Interviewer: The target is a DUF1836 domain-containing protein from Brevibacillus, possibly just one domain of it: MSQEFTYYDWFLEQNLTSEQESKLNILLYLISDKLTHEKIVEDYDRKIRQTAPEFVHILDAPEITHELIITTLVANFQLTRESVSQMFEGMRNQGNFAKLAEFMKEYK

The starting nanobody, numbered sequentially along the chain, is: QVQLVESGGGLVQPGGSLRLSCAASGIIYRILYMGWYRQAPGKQRELVARSLNERYQRYADSVKGRFTISRDNDKSTVYLQMNSLKPEDTAVYYCNIFYQGRDYFDFGHSWGQGTQVTVSS

Modelled complex:
Amino acid sequence: MSQEFTYYDWFLEQNLTSEQESKLNILLYLISDKLTHEKIVEDYDRKIRQTAPEFVHILDAPEITHELIITTLVANFQLTRESVSQMFEGMRNQGNFAKLAEFMKEYK
Amino acid sequence: QVQLVESGGGLVQPGGSLRLSCAASGIIYRILYMGWYRQAPGKQRELVARSLNERYQRYADSVKGRFTISRDNDKSTVYLQMNSLKPEDTAVYYCNIFYQGRDYFDFGHSWGQGTQVTVSS
């Protein structure tokens, strides 16, 4: 059976609330923007500080590291490190969040 | 706010086919994933099919090989092709999407009102 495990397979298994779904996507896009060194638009910066203050340490980090990404995911979504690893495998298989998934491949 | 309208239900004989449509209206940048669910009277709503993206689809065992989920991004429309229909497929069918609106702070779920499918001789 050719059933590659995908990001949305993983996502749906987490049984996240609607708020958690939104915040996870906010975090993943924020990390992706930081990894590509794109400037965060000022309205976006303000929205994160107001609505997702738990991610401000990502927003303000001078450099995004593997451990910073993992610890933020684990703490904010009650995930295990193994589950986070499975998430990134799903991203690689599905082809979404490609820069982030590639960055995390080096961490094993 | 995104609204979903299902259509294409009806009465069909066993072995027949129907194609359900789910038309989305409102501001949608993209549909992230989508699903079809069904609920027969007195039963719990159950998953029928999910499209995780254009390449990856998942099906309940009871419909695998008979039903096909697809999408037309140009029309913001999701389809369920139902072949070899059985009386057990009789239910109200609902579509559901997880979508992105204007920016990546704007995520939401939407459910359709349902369309009746009846398989009977």

Designer: All structures and changes in binding here are predictions, not measurements.

Interviewer: What happens with arginine 50 to tryptophan, leucine 52 to alanine and phenylalanine 105 to proline?

Designer: Predicted binding is far weaker. In the baseline, CDR2's Arg50 and Leu52 rest against target Leu12 and Tyr8, respectively, while CDR3's Phe105 lies against target Ile26, Tyr44, Lys47 and Ile48. The mutant has no reliable placement, and I can't single out a cause.

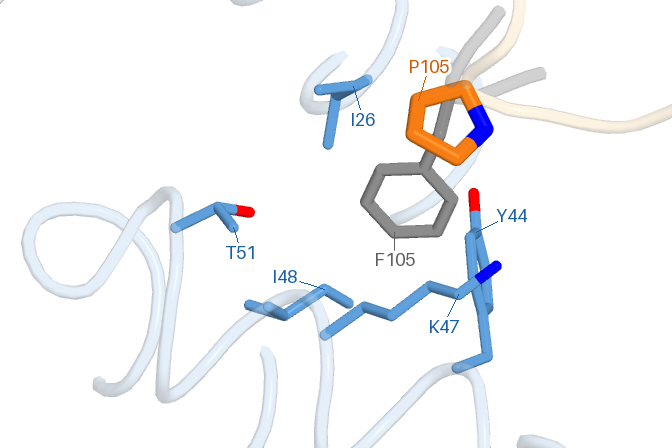
Phenylalanine 105 to proline, overlaid on the earlier pose near target Ile26, Tyr44 and Ile48, with the old side chain gray, the new orange and target residues blue. These views use one predicted model apiece and draw its polar contacts as dashes; some don't hold up in repeat predictions, and the text doesn't count them.

Interviewer: And phenylalanine 105 to serine with phenylalanine 107 to methionine?

Designer: A large predicted loss, with no dependable pose. Phe107, also in CDR3, normally covers target Asn25 and Tyr29. Removing both rings probably leaves too much of that helical surface uncovered.

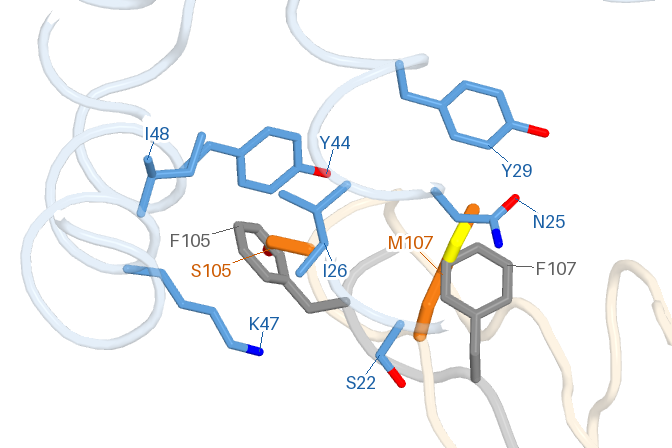
Phenylalanine 105 to serine and phenylalanine 107 to methionine, near target Asn25, Ile26, Tyr29 and Tyr44.

Interviewer: What about tyrosine 56 to tryptophan, in CDR2?

Designer: The modelled interaction gets weaker. Tyrosine hydrogen-bonds to target Glu4 and the backbone of Asn93. Tryptophan lies against target Gln3, Glu4 and Thr6 without those bonds, which may explain the loss.

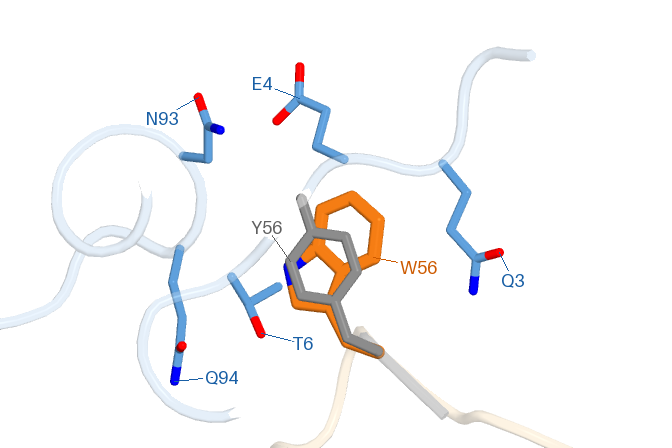
Tyrosine 56 to tryptophan, near target Glu4, Thr6 and Asn93.

Interviewer: Tyrosine 104 to arginine, in CDR3?

Designer: That gives a large predicted gain and becomes the baseline. Arginine keeps tyrosine's packing against target Tyr29 and Tyr44 and adds a salt bridge to Asp33. A long side chain with a positive tip seems well suited to aromatics beside an acid. The pose also shifts: binder Tyr33 leaves target Tyr8 and Leu12 and hydrogen-bonds to Glu21, so the bridge may be only part of the benefit.

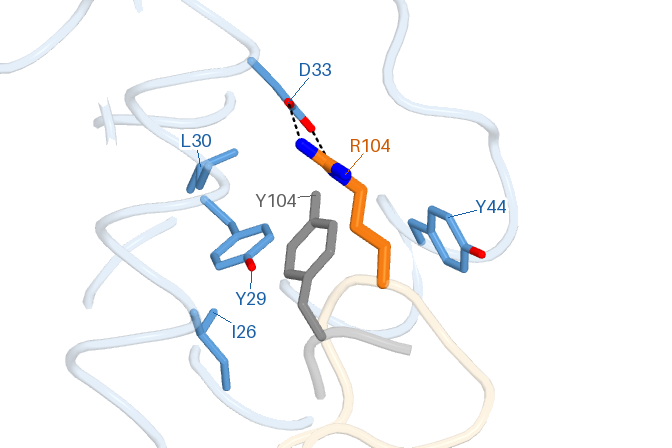
Tyrosine 104 to arginine, near target Tyr29, Asp33 and Tyr44.

Interviewer: How about leucine 32 to phenylalanine in CDR1, with phenylalanine 98 to leucine in CDR3?

Designer: Predicted binding is much weaker. Leu32 grazes target Asn25, and Phe98 sits against Glu21 and Ser22. In the mutant the nanobody moves, both new residues meet target Tyr8, and binder Tyr33 loses its bond to Glu21. Either mutation could drive that rearrangement.

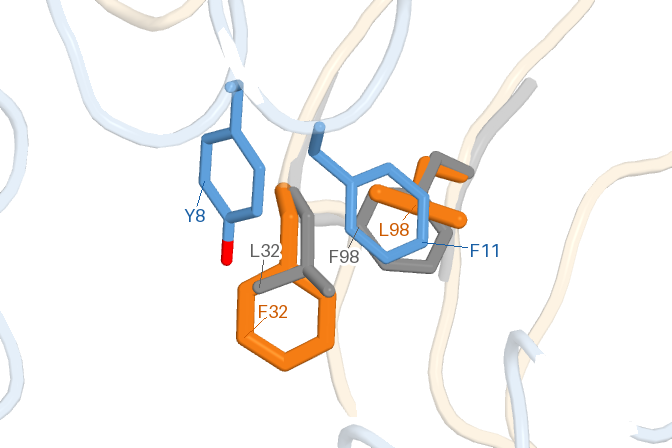
Phenylalanine 98 to leucine and leucine 32 to phenylalanine near target Tyr8 and Phe11, with the old binder overlaid on the new pose.

Interviewer: Tyrosine 56 to histidine, together with arginine 58 to lysine?

Designer: The modelled interaction gets stronger, and both CDR2 mutations carry forward. In the current pose, Tyr56 only packs against target Tyr8. The smaller histidine keeps that, reaches Asp9 and hydrogen-bonds to Thr6. Lysine, like arginine, lies against target Leu12 and bonds to its backbone. The new polar contact is a plausible explanation, but neither mutation is tested alone.

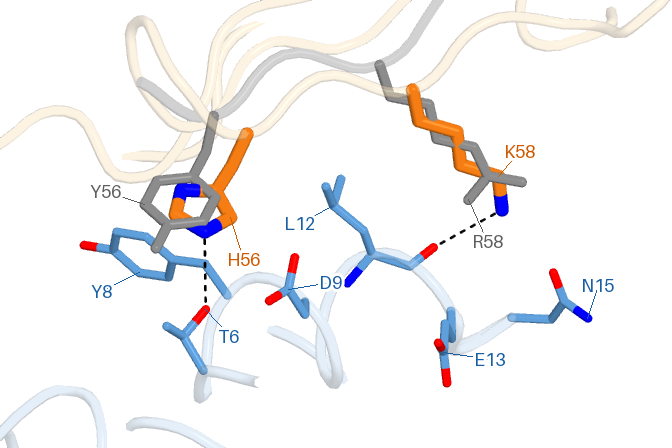
Tyrosine 56 to histidine and arginine 58 to lysine, near target Thr6, Tyr8, Asp9 and Leu12.

Interviewer: What does aspartate 103 to glycine do in CDR3?

Designer: Predicted binding is about the same, so aspartate stays. It leans on target Tyr44, which glycine only brushes, suggesting that this contact contributes little.

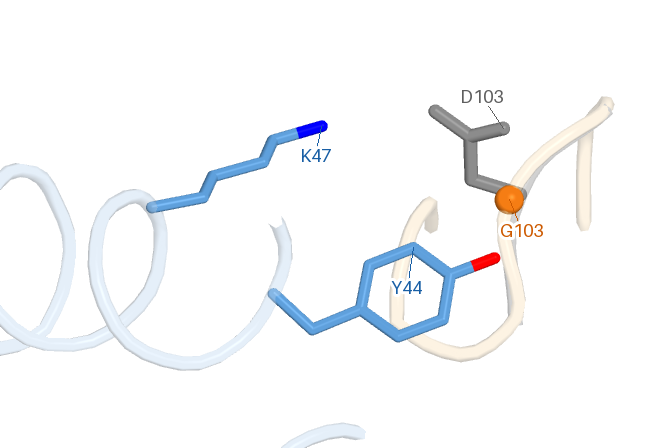
Aspartate 103 to glycine, near target Tyr44 and Lys47.

Interviewer: Take leucine 32 to isoleucine, histidine 56 to tyrosine and arginine 104 to tyrosine.

Designer: The predicted loss is large. Ile32 makes no lasting contact, Tyr56 lacks histidine's hydrogen bond to target Thr6, and Tyr104 offers target Asp33 a hydrogen bond in place of a salt bridge. Given the earlier result at 104, losing the charge probably matters, though the others may contribute.

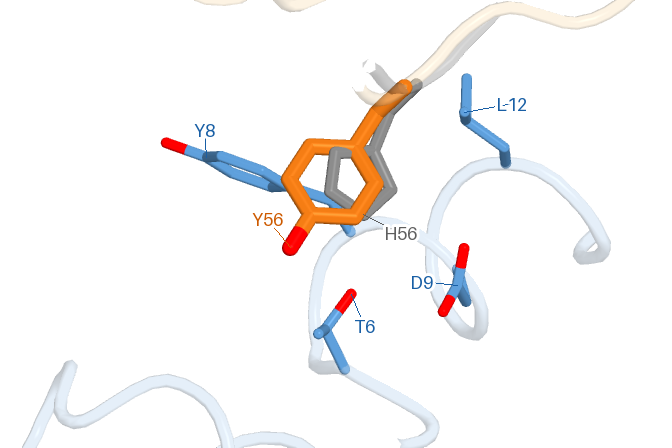
Histidine 56 to tyrosine, near target Thr6, Tyr8 and Asp9.

Interviewer: And phenylalanine 98 to tyrosine?

Designer: Predicted binding is weaker. Phenylalanine fits against target Phe11, Glu21 and Ser22. Tyrosine keeps Phe11 and hydrogen-bonds to Asn25 but gives up the others. The hydroxyl apparently costs more in fit than its bond returns.

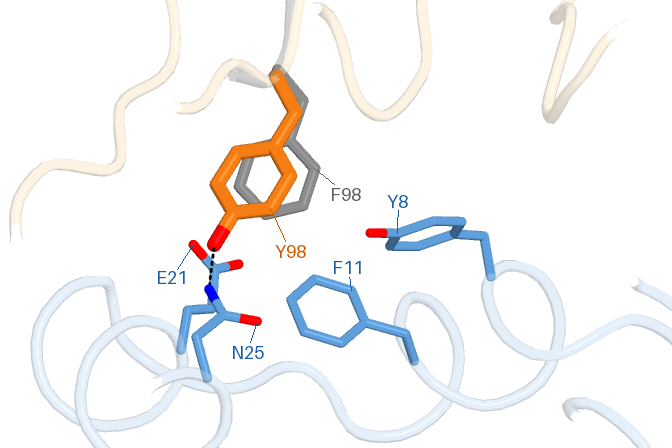
Phenylalanine 98 to tyrosine near target Phe11, Glu21 and Asn25, with the old binder overlaid on the new pose.

Interviewer: Asparagine 53 to serine, in CDR2?

Designer: There is no clear predicted change, and the baseline stands. Both small polar residues rest against target Tyr8, so the amide seems dispensable.

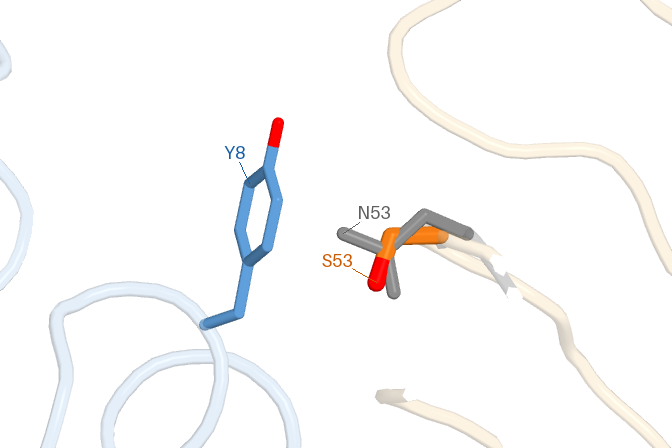
Asparagine 53 to serine, beside target Tyr8.

Interviewer: What about glutamine 57 to isoleucine, phenylalanine 98 to histidine and aspartate 103 to isoleucine?

Designer: The modelled interaction gets much weaker. The pose shifts, with His98 bonding to target Tyr8 instead of covering Phe11, Glu21 and Ser22, and binder Tyr33 losing Glu21. CDR2's position 57 trades a glancing contact with target Leu12 for one with Gln3, while Ile103 still meets Tyr44. The resemblance to the Leu98 mutant makes me suspect position 98.

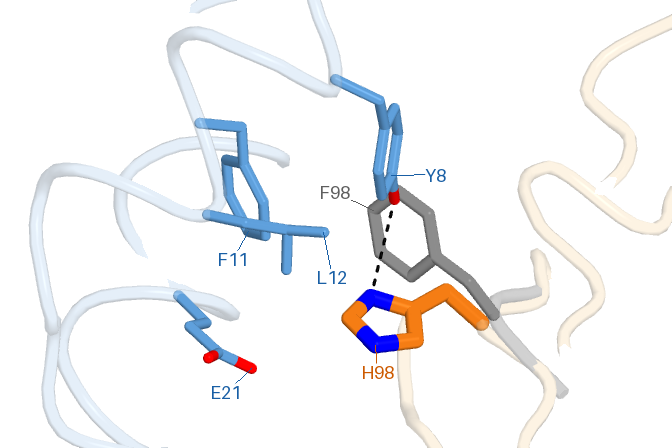
Phenylalanine 98 to histidine near target Tyr8, Phe11 and Glu21, with the old binder overlaid on the new pose.

Interviewer: Within CDR3, glutamine 100 to lysine, phenylalanine 105 to glycine and glycine 108 to proline?

Designer: Predicted binding is far weaker, and no convincing pose emerges. Gln100 and Gly108 only skim target Tyr29 and Ser22, respectively, but Phe105 nestles among Ile26, Tyr29, Leu30, Tyr44 and Ile48. Glycine would leave that hydrophobic patch bare, and proline might also distort the loop.

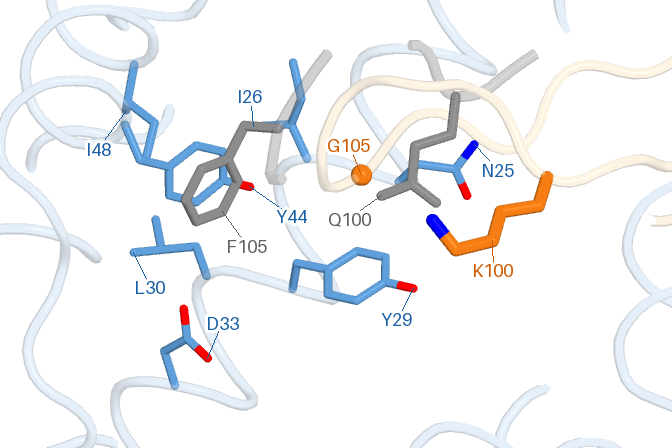
Phenylalanine 105 to glycine and glutamine 100 to lysine, near target Ile26, Tyr29, Leu30 and Tyr44.

Interviewer: How do the binder's tyrosine 29 to lysine, leucine 32 to phenylalanine and asparagine 53 to serine fare together?

Designer: They bring a predicted gain and form the new baseline. Binder position 29, in CDR1, has no stable contact before or after. Phe32 brushes target Asn25 and Tyr29, Ser53 stays on Tyr8, and binder Phe98 gains target Asn25 while losing Phe11. These contacts don't clearly explain the gain. Phe32 is evidently tolerated here, which points toward Leu98 in the earlier pairing.

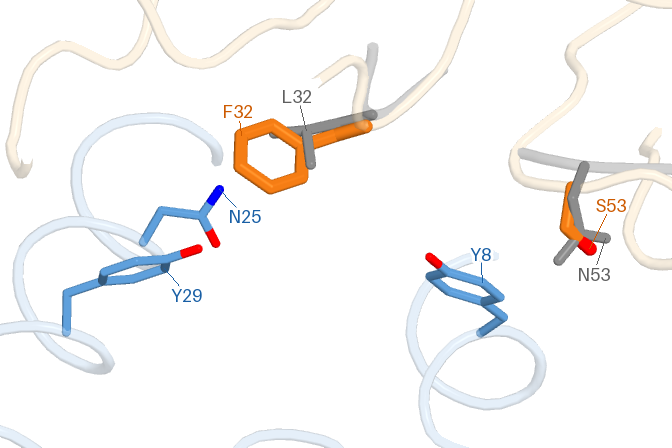
Asparagine 53 to serine and leucine 32 to phenylalanine, near target Tyr8, Asn25 and Tyr29.

Interviewer: Phenylalanine 32 to tyrosine, leucine 52 to isoleucine and phenylalanine 107 to arginine?

Designer: A large predicted loss, leaving the pose uncertain. Phe32 is peripheral, but Leu52 packs against target Tyr8, Phe11 and Leu12, and Phe107 against Ser22, Asn25, Ile26 and Tyr29. Different branching at 52 or a charge at 107 could spoil either fit.

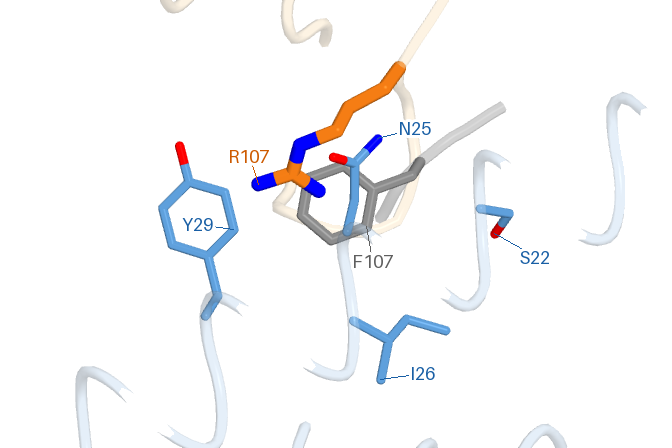
Phenylalanine 107 to arginine, near target Ser22, Asn25, Ile26 and Tyr29.

Interviewer: And aspartate 103 to glycine on this baseline?

Designer: Predicted binding is essentially unchanged, and aspartate remains. Packing against target Tyr44 again fades, while the backbone of binder Arg104 gains a hydrogen bond to it, perhaps compensating.

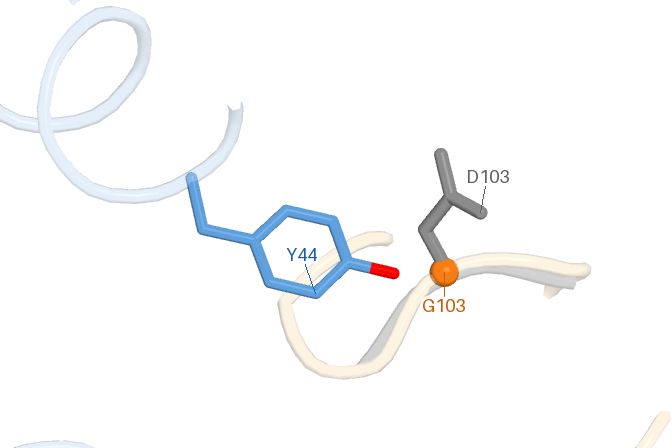
Aspartate 103 to glycine, beside target Tyr44.

Interviewer: Glutamine 57 to threonine?

Designer: The modelled interaction holds steady, so the baseline is kept. Either residue scarcely reaches target Leu12, leaving little to gain or lose.

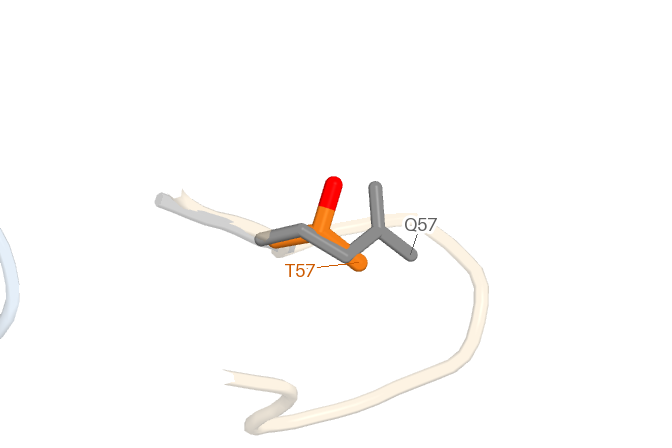
Glutamine 57 to threonine, with no target residue close enough to be drawn.

Interviewer: Which design comes out best overall?

Designer: The one carrying Lys29, Phe32, Ser53, His56, Lys58 and Arg104. Its predicted binding is far stronger than at the start, and its interface is modelled with confidence: QVQLVESGGGLVQPGGSLRLSCAASGIIKRIFYMGWYRQAPGKQRELVARSLSERHQKYADSVKGRFTISRDNDKSTVYLQMNSLKPEDTAVYYCNIFYQGRDRFDFGHSWGQGTQVTVSS

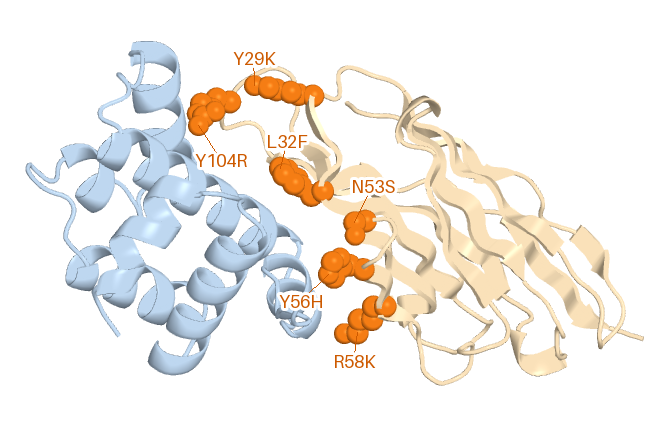
The whole final complex, with the target pale blue, the binder pale orange and side chains that differ from the start as orange spheres.

Interviewer: What does this target want from a binder?

Designer: The predictions favor a long, positive side chain at 104, lying against target Tyr29 and Tyr44 and pairing with Asp33. They favor phenylalanines at 105 and 107 covering the surface around target Ile26, although those are only replaced in combinations. At 98, phenylalanine fares better than even tyrosine.

In CDR2, the favored arrangement has Leu52 against target Tyr8, Phe11 and Leu12, a compact hydrogen-bonding histidine at 56 by Thr6, and Lys58 at the Leu12 backbone. Binder Tyr33, Arg50 and His109 supply polar partners for target Glu21, though their individual worth is untested. Positions 53, 57 and 103 tolerate smaller residues.

The predictions argue against stripping the CDR3 phenylalanines, giving up the charge at 104, or accepting a new hydrogen bond at the expense of good packing.